# A nanobody against a Clostridium copper-binding protein

The target is a four-helix bundle copper-binding protein from Clostridium.

Target sequence: MAIISTAADPYQACIYACGRCAQACYECLDACLNEQDVNPRKNCVRILIECAKMCEMSVGLMAMNAQFAKDHCKLCATICDKCAQECKMVQDEHCQKCAQECTTCAEECNKMSGM

Starting nanobody, numbered sequentially along the chain: QVQLVESGGGLVQAGGSLRLSCAASGYDGDLYFVGWFRQAPGKEREGVAAMQESYGSPLYADSVKGRFTISRDKGKNTVYLQMDSLKPEDTATYYCAAEASPDSRDNKMQWGQGTQVTVSS

Every structure here is predicted, and every binding outcome is inferred from those structures, with nothing measured.

## CDR2 and the neighbouring loops

Trial 1 makes three edits to the starting binder, our first reference: tyrosine 55 to asparagine and leucine 59 to tyrosine in CDR2, and asparagine 107 to phenylalanine in CDR3. Tyr55 grazes target Thr78, Asp81, Gln85 and Asn110, Leu59 rests against target Gln85 and Glu86, and Asn107 meets target Gln100. In terms of predicted binding, the set is neither a gain nor a loss, so the reference stays. Asn55 hydrogen-bonds to Gln85, Tyr59 extends its reach to target Met89, and Phe107 still meets Gln100. Added contacts evidently need not add up to a better design.

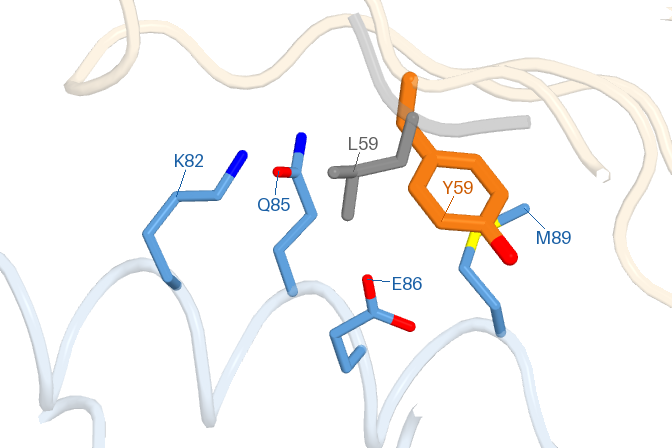
Leucine 59 to tyrosine beside target Gln85, Glu86 and Met89, with the old side chain gray, the new one orange and target residues blue. Only one of the repeated predictions is pictured each time, with dashes for its possible hydrogen bonds; only those that persist from model to model count as bonds in the text.

Trial 2 changes phenylalanine 33 to arginine, glutamine 52 to lysine and proline 102 to histidine. Phe33, in CDR1, lies against target Lys88. Gln52 hydrogen-bonds to target Asp81 and leans on target Gln85, while Pro102 skims target Thr103 and Glu107. Swapping these in is predicted to leave a far weaker binder, with no reliable placement on the target. Two new positive charges near Lys88 could be repelled, though no single edit can be blamed.

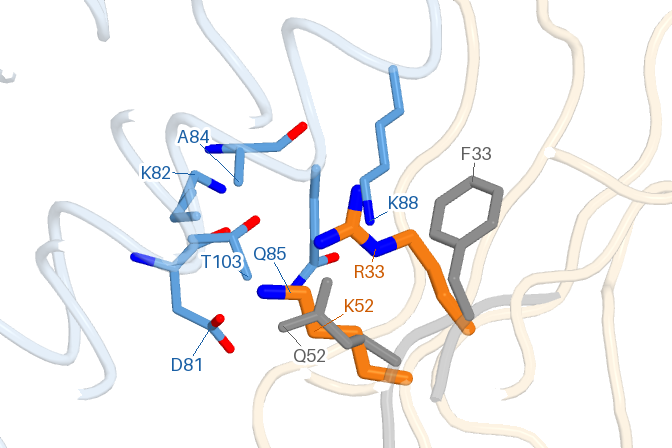
Glutamine 52 to lysine and phenylalanine 33 to arginine, overlaid on the reference pose near target Asp81, Gln85 and Lys88.

Trial 3 changes serine 54 to asparagine, at a CDR2 position just within reach of target Asp81. The binder bearing this edit is expected to stick about as well as the reference, which is retained. Asn54 finds no lasting partner, and nearby contacts shuffle a little. Exchanging one small polar group for another seems to matter little here.

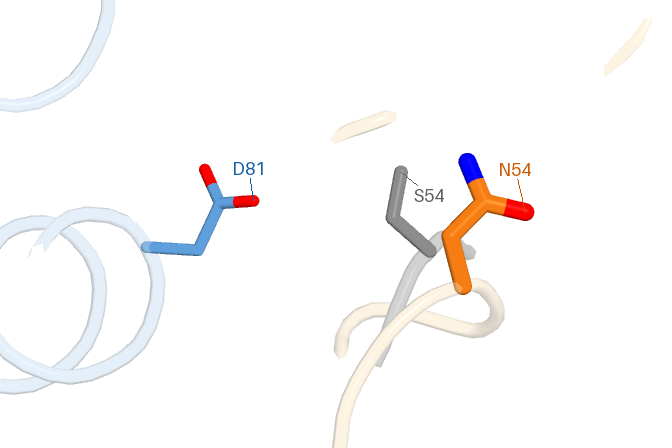
Serine 54 to asparagine, with target Asp81.

Trial 4 changes serine 104 to threonine in CDR3, where the serine brushes target Gln100 and Thr103. Of the two, reference and variant, neither is predicted to bind better, and the serine stays. Thr104 makes no consistent contact, and binder Asn107 slips off Gln100, suggesting that this stretch contributes little.

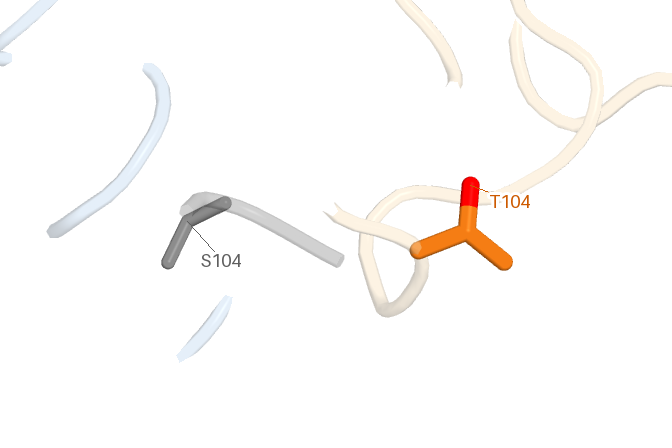
Serine 104 to threonine, with the old binder overlaid on the new pose and no target residue close enough to draw.

## Target Lys88 and the surrounding surface

Trial 5 changes glutamate 99 to glycine. This CDR3 glutamate forms a salt bridge with target Lys88. The predicted verdict is reduced binding, and the variant cannot be placed with confidence. Because the edit comes alone, the loss belongs to this position. Glycine removes the lysine's charge partner and may also loosen the base of the loop.

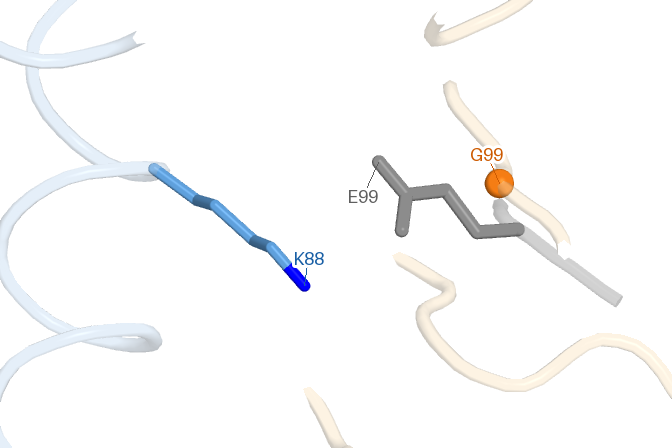
Glutamate 99 to glycine, with target Lys88.

Trial 6 changes tyrosine 32 to valine, tyrosine 55 to glycine and asparagine 107 to serine. Tyr32 rests on target Thr103, Tyr55 lightly touches the area around target Asp81 and Gln85, and Asn107 meets target Gln100. For predicted binding, the trio is level with the reference and is not adopted. Val32 only grazes target Lys88, Gly55 has no stable contact, and Ser107 hardly reaches Gln100. All three shrink at no apparent net cost, so the originals probably bear little load.

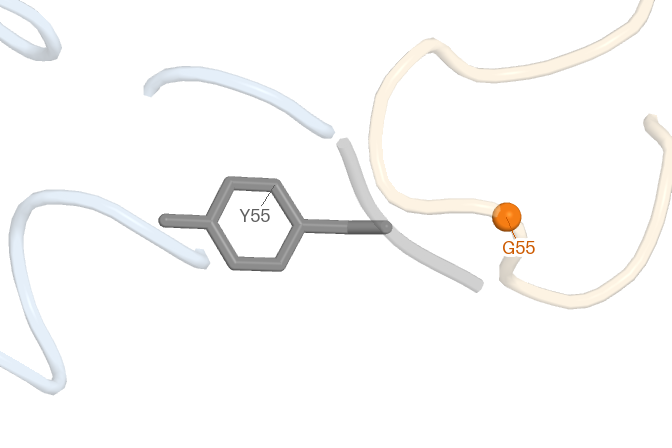
Tyrosine 55 to glycine, with the old binder overlaid on the new pose and no target residue near enough to show.

## Facing target Gln85, Glu86 and Met89

Trial 7 changes leucine 59 to methionine, replacing the side chain that lies against target Gln85 and Glu86. Swapping it in is expected to give a weaker binder, and no dependable pose emerges. Tyrosine was tolerated here in trial 1, so extra length is an unlikely explanation. The site may prefer a branched or ring-shaped side chain to a flexible one.

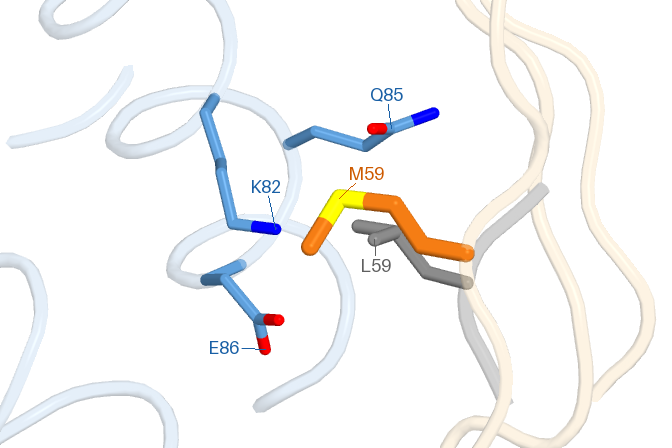
Leucine 59 to methionine beside target Lys82, Gln85 and Glu86.

Trial 8 changes alanine 50 to tyrosine in CDR2, where the alanine's methyl group just reaches target Met89. The binder bearing this edit is predicted to stick far worse than the reference, and its position on the target is unresolved. There is probably no room for a ring. A faint contact can mark a tight space as easily as an empty one.

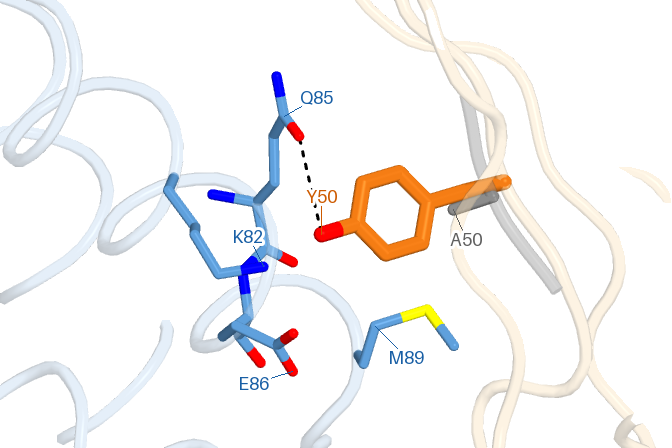
Alanine 50 to tyrosine near target Gln85, Glu86 and Met89.

Trial 9 changes leucine 59 to arginine, arginine 105 to glutamine and asparagine 107 to tyrosine. Leu59 contacts target Gln85 and Glu86, Arg105 brushes target Thr104, and Asn107 meets target Gln100. Of the two designs, the better predicted binder is the reference, and the variant has no trustworthy pose. Arginine is long and flexible, so the result fits the reading of trial 7, but the other edits could also be responsible.

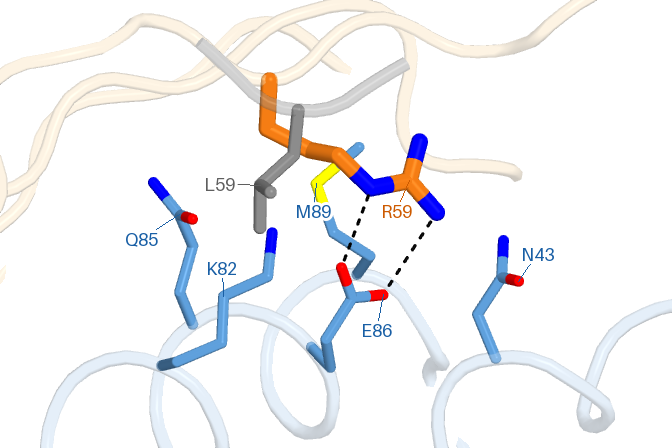
Leucine 59 to arginine among target Lys82, Gln85, Glu86 and Met89.

## CDR3 and CDR2 along the target helices

Trial 10 edits CDR3 with glutamate 99 to tyrosine, proline 102 to threonine and serine 104 to leucine. Glu99 pairs with target Lys88, Pro102 skims target Thr103 and Glu107, and Ser104 skims target Gln100 and Thr103. The computed verdict is greatly reduced binding, with no convincing arrangement of the complex. Losing the salt bridge is a likely contributor, as in trial 5. Removing the rigid proline may add to the damage.

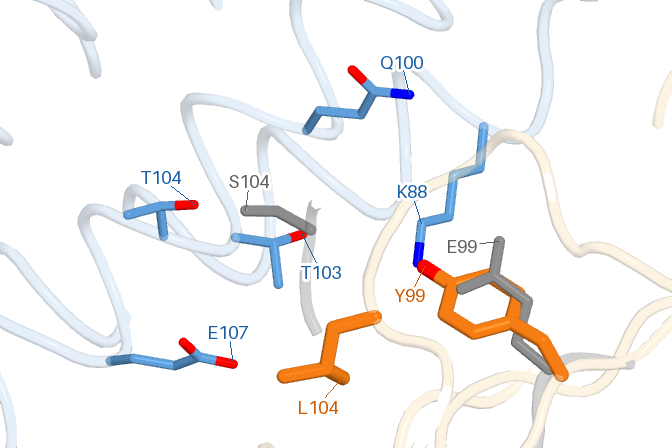
Serine 104 to leucine and glutamate 99 to tyrosine, overlaid on the reference pose near target Lys88, Gln100 and Thr103.

Trial 11 changes glutamine 52 to tyrosine, tyrosine 55 to serine and methionine 109 to leucine. Gln52 engages target Asp81 and Gln85, Tyr55 grazes the same area, and Met109, in CDR3, lies against target Lys88. In terms of predicted binding, this is a step backward, and the pose is uncertain. Position 55 has already accepted smaller residues, so suspicion falls more on 52 or 109, without separating them.

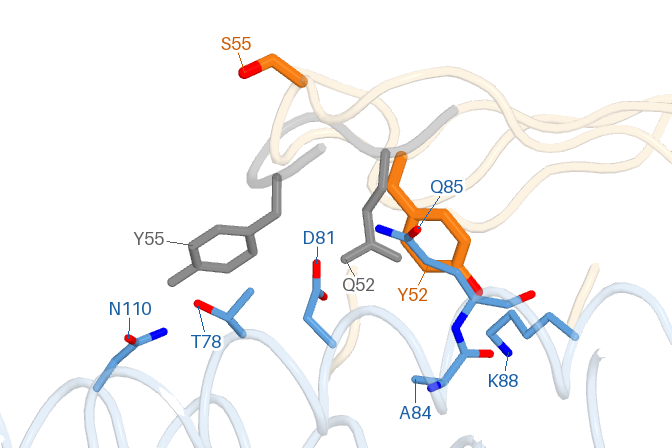
Glutamine 52 to tyrosine and tyrosine 55 to serine near target Thr78, Asp81, Gln85 and Lys88.

Trial 12 changes serine 54 to glycine, aspartate 103 to alanine and asparagine 107 to leucine. Ser54 and Asp103 lightly touch target Asp81 and Glu107 respectively, and Asn107 meets target Gln100. Swapping these in is expected to leave an equally good binder, so the reference stands. Gly54 and Ala103 have no regular partners, while Leu107 keeps the Gln100 contact. Position 107 appears indifferent to polarity.

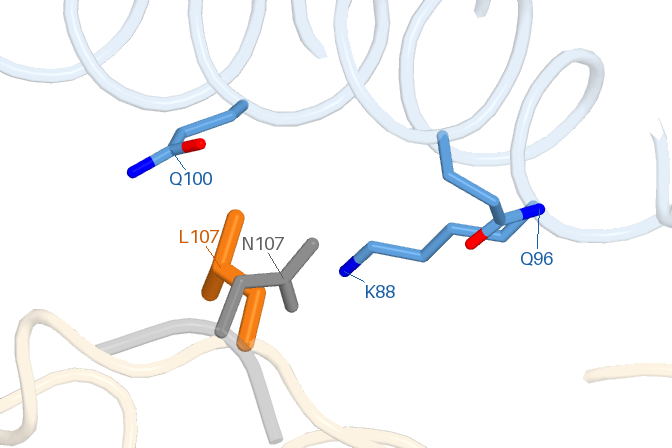
Asparagine 107 to leucine, with target Lys88, Gln96 and Gln100.

Trial 13 changes glutamine 52 to phenylalanine, replacing the residue that hydrogen-bonds to target Asp81 and leans on target Gln85. The binder bearing it is predicted to stick as well as the reference, and the edit is set aside. The ring lies against Gln85 and target Lys88, while binder Phe37 and Trp111 lose touch with target Gln91. Gains and losses may cancel. The hydrogen bond looks replaceable, and ring size alone seems unable to explain trial 11.

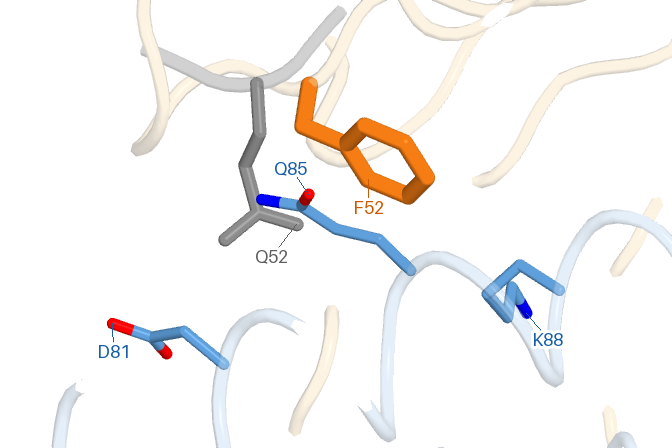
Glutamine 52 to phenylalanine beside target Asp81, Gln85 and Lys88.

Trial 14 changes aspartate 103 to tyrosine, at the CDR3 position that brushes target Glu107. Between reference and variant, the prediction favors neither, so the aspartate remains. Tyr103 forms no persistent contact. As with alanine in trial 12, removing the negative charge near Glu107 brings no evident benefit.

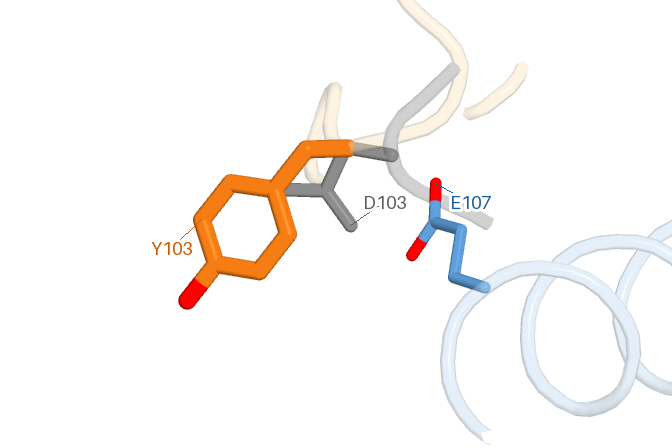
Aspartate 103 to tyrosine, with target Glu107.

## Around target Asp81, Gln85 and Lys88

Trial 15 changes tyrosine 55 to valine, aspartate 103 to serine and arginine 105 to lysine. Tyr55 grazes target Thr78, Asp81, Gln85 and Asn110, Asp103 brushes target Glu107, and Arg105 brushes target Thr104. The predicted verdict is greatly improved binding, and all three edits enter the new reference. Val55 nestles against target Asp81, Lys82 and Gln85, and binder Ser54 also closes on Asp81. Ser103 stays marginal, and Lys105 has no steady partner. A compact, branched hydrophobe may fit the carbon portions of these polar side chains, although no variant isolates the valine.

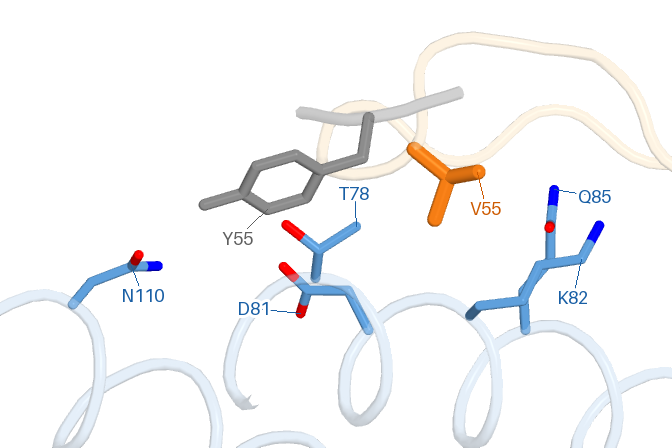
Tyrosine 55 to valine beside target Asp81, Lys82 and Gln85.

Trial 16 changes methionine 109 to arginine, where the methionine lies against target Lys88. In terms of predicted binding, this is an improvement, and the variant becomes the reference. Arg109 keeps that contact and adds hydrogen bonds to the Lys88 backbone and target Gln96. Binder Gln52 and Ser57 also gain hydrogen bonds, to Lys88 and target Gln85 respectively. Arginine's long stem probably stands in for methionine while its tip reaches acceptors that methionine and leucine cannot use, outweighing the nearby positive charge.

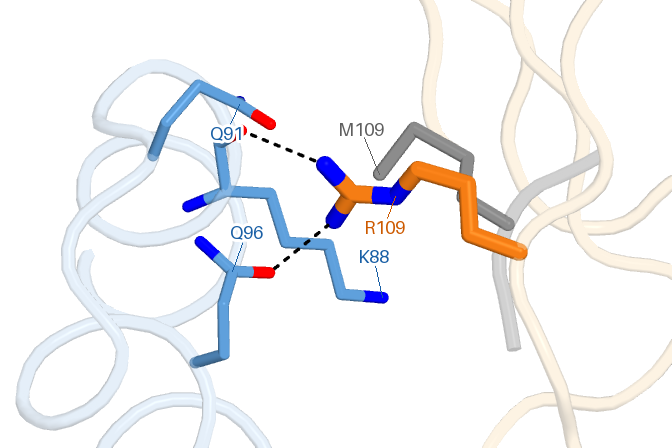
Methionine 109 to arginine, with target Lys88, Gln91 and Gln96.

Trial 17 changes tyrosine 32 to alanine, valine 55 to histidine and serine 103 to lysine. In the current reference, Tyr32 skims target Asp81, Lys88 and Thr103, Val55 sits against target Asp81, Lys82 and Gln85, and Ser103 brushes target Glu107. Swapping these in is predicted to leave a weaker binder. His55 hydrogen-bonds to Asp81 but gives up the fit against Lys82 and Gln85, while Ala32 and Lys103 find no stable partners. Binder Arg109 now sits close to the like charge of Lys88, and binder Phe37 and Arg45 leave target Gln91. The loss is consistent with a role for valine, but the cause may be shared.

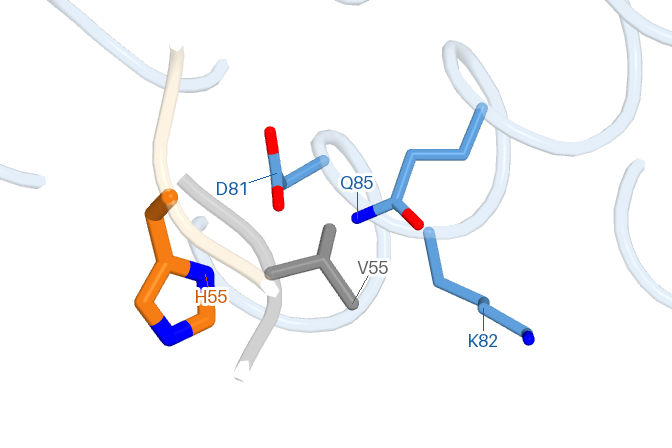
Valine 55 to histidine beside target Asp81, Lys82 and Gln85.

## What this target wants

The best design is the one from trial 16, carrying Val55, Ser103, Lys105 and Arg109. It is predicted to bind far better than the start, with moderate confidence in the modelled interface.

Final sequence: QVQLVESGGGLVQAGGSLRLSCAASGYDGDLYFVGWFRQAPGKEREGVAAMQESVGSPLYADSVKGRFTISRDKGKNTVYLQMDSLKPEDTATYYCAAEASPSSKDNKRQWGQGTQVTVSS

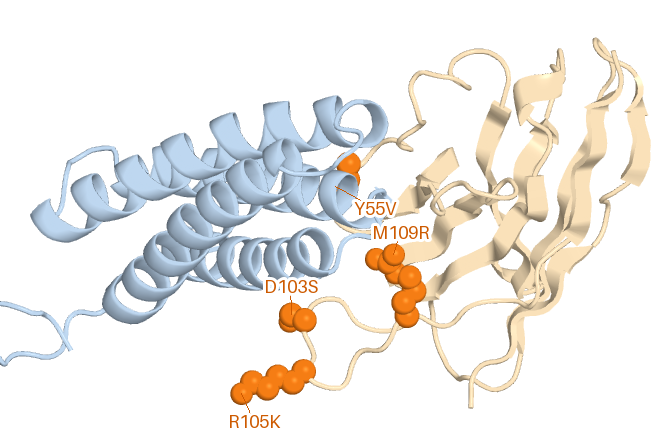
The final complex, with the target pale blue, the binder pale orange and side chains that differ from the start as orange spheres.

The predictions favor a binder that covers the target's helical surface from Asp81 to Met89, especially Lys88. They favor surrounding that lysine with glutamate at binder position 99 for a salt bridge, phenylalanine at 33 for packing, and arginine at 109 for hydrogen bonds to its backbone and to target Gln96.

In CDR2, they favor valine at 55, though only tested with other edits, a small residue at 50, and leucine or possibly tyrosine at 59. Position 52 accepts glutamine or phenylalanine. Binder positions 103, 104 and 107 appear permissive.

The framework also carries part of the interface, though it was never edited. Binder Phe37, Arg45 and Trp111 meet target Gln91, Gly47 pairs backbone to backbone with target Met89, Glu44 forms a salt bridge with target Arg41, and Asp62 hydrogen-bonds to target Asn43.

The predictions argue against removing Glu99, putting a ring at 50 or placing a long, flexible side chain at 59. Less certainly, they disfavor positive charges at 33 and 52 together, and replacing Pro102.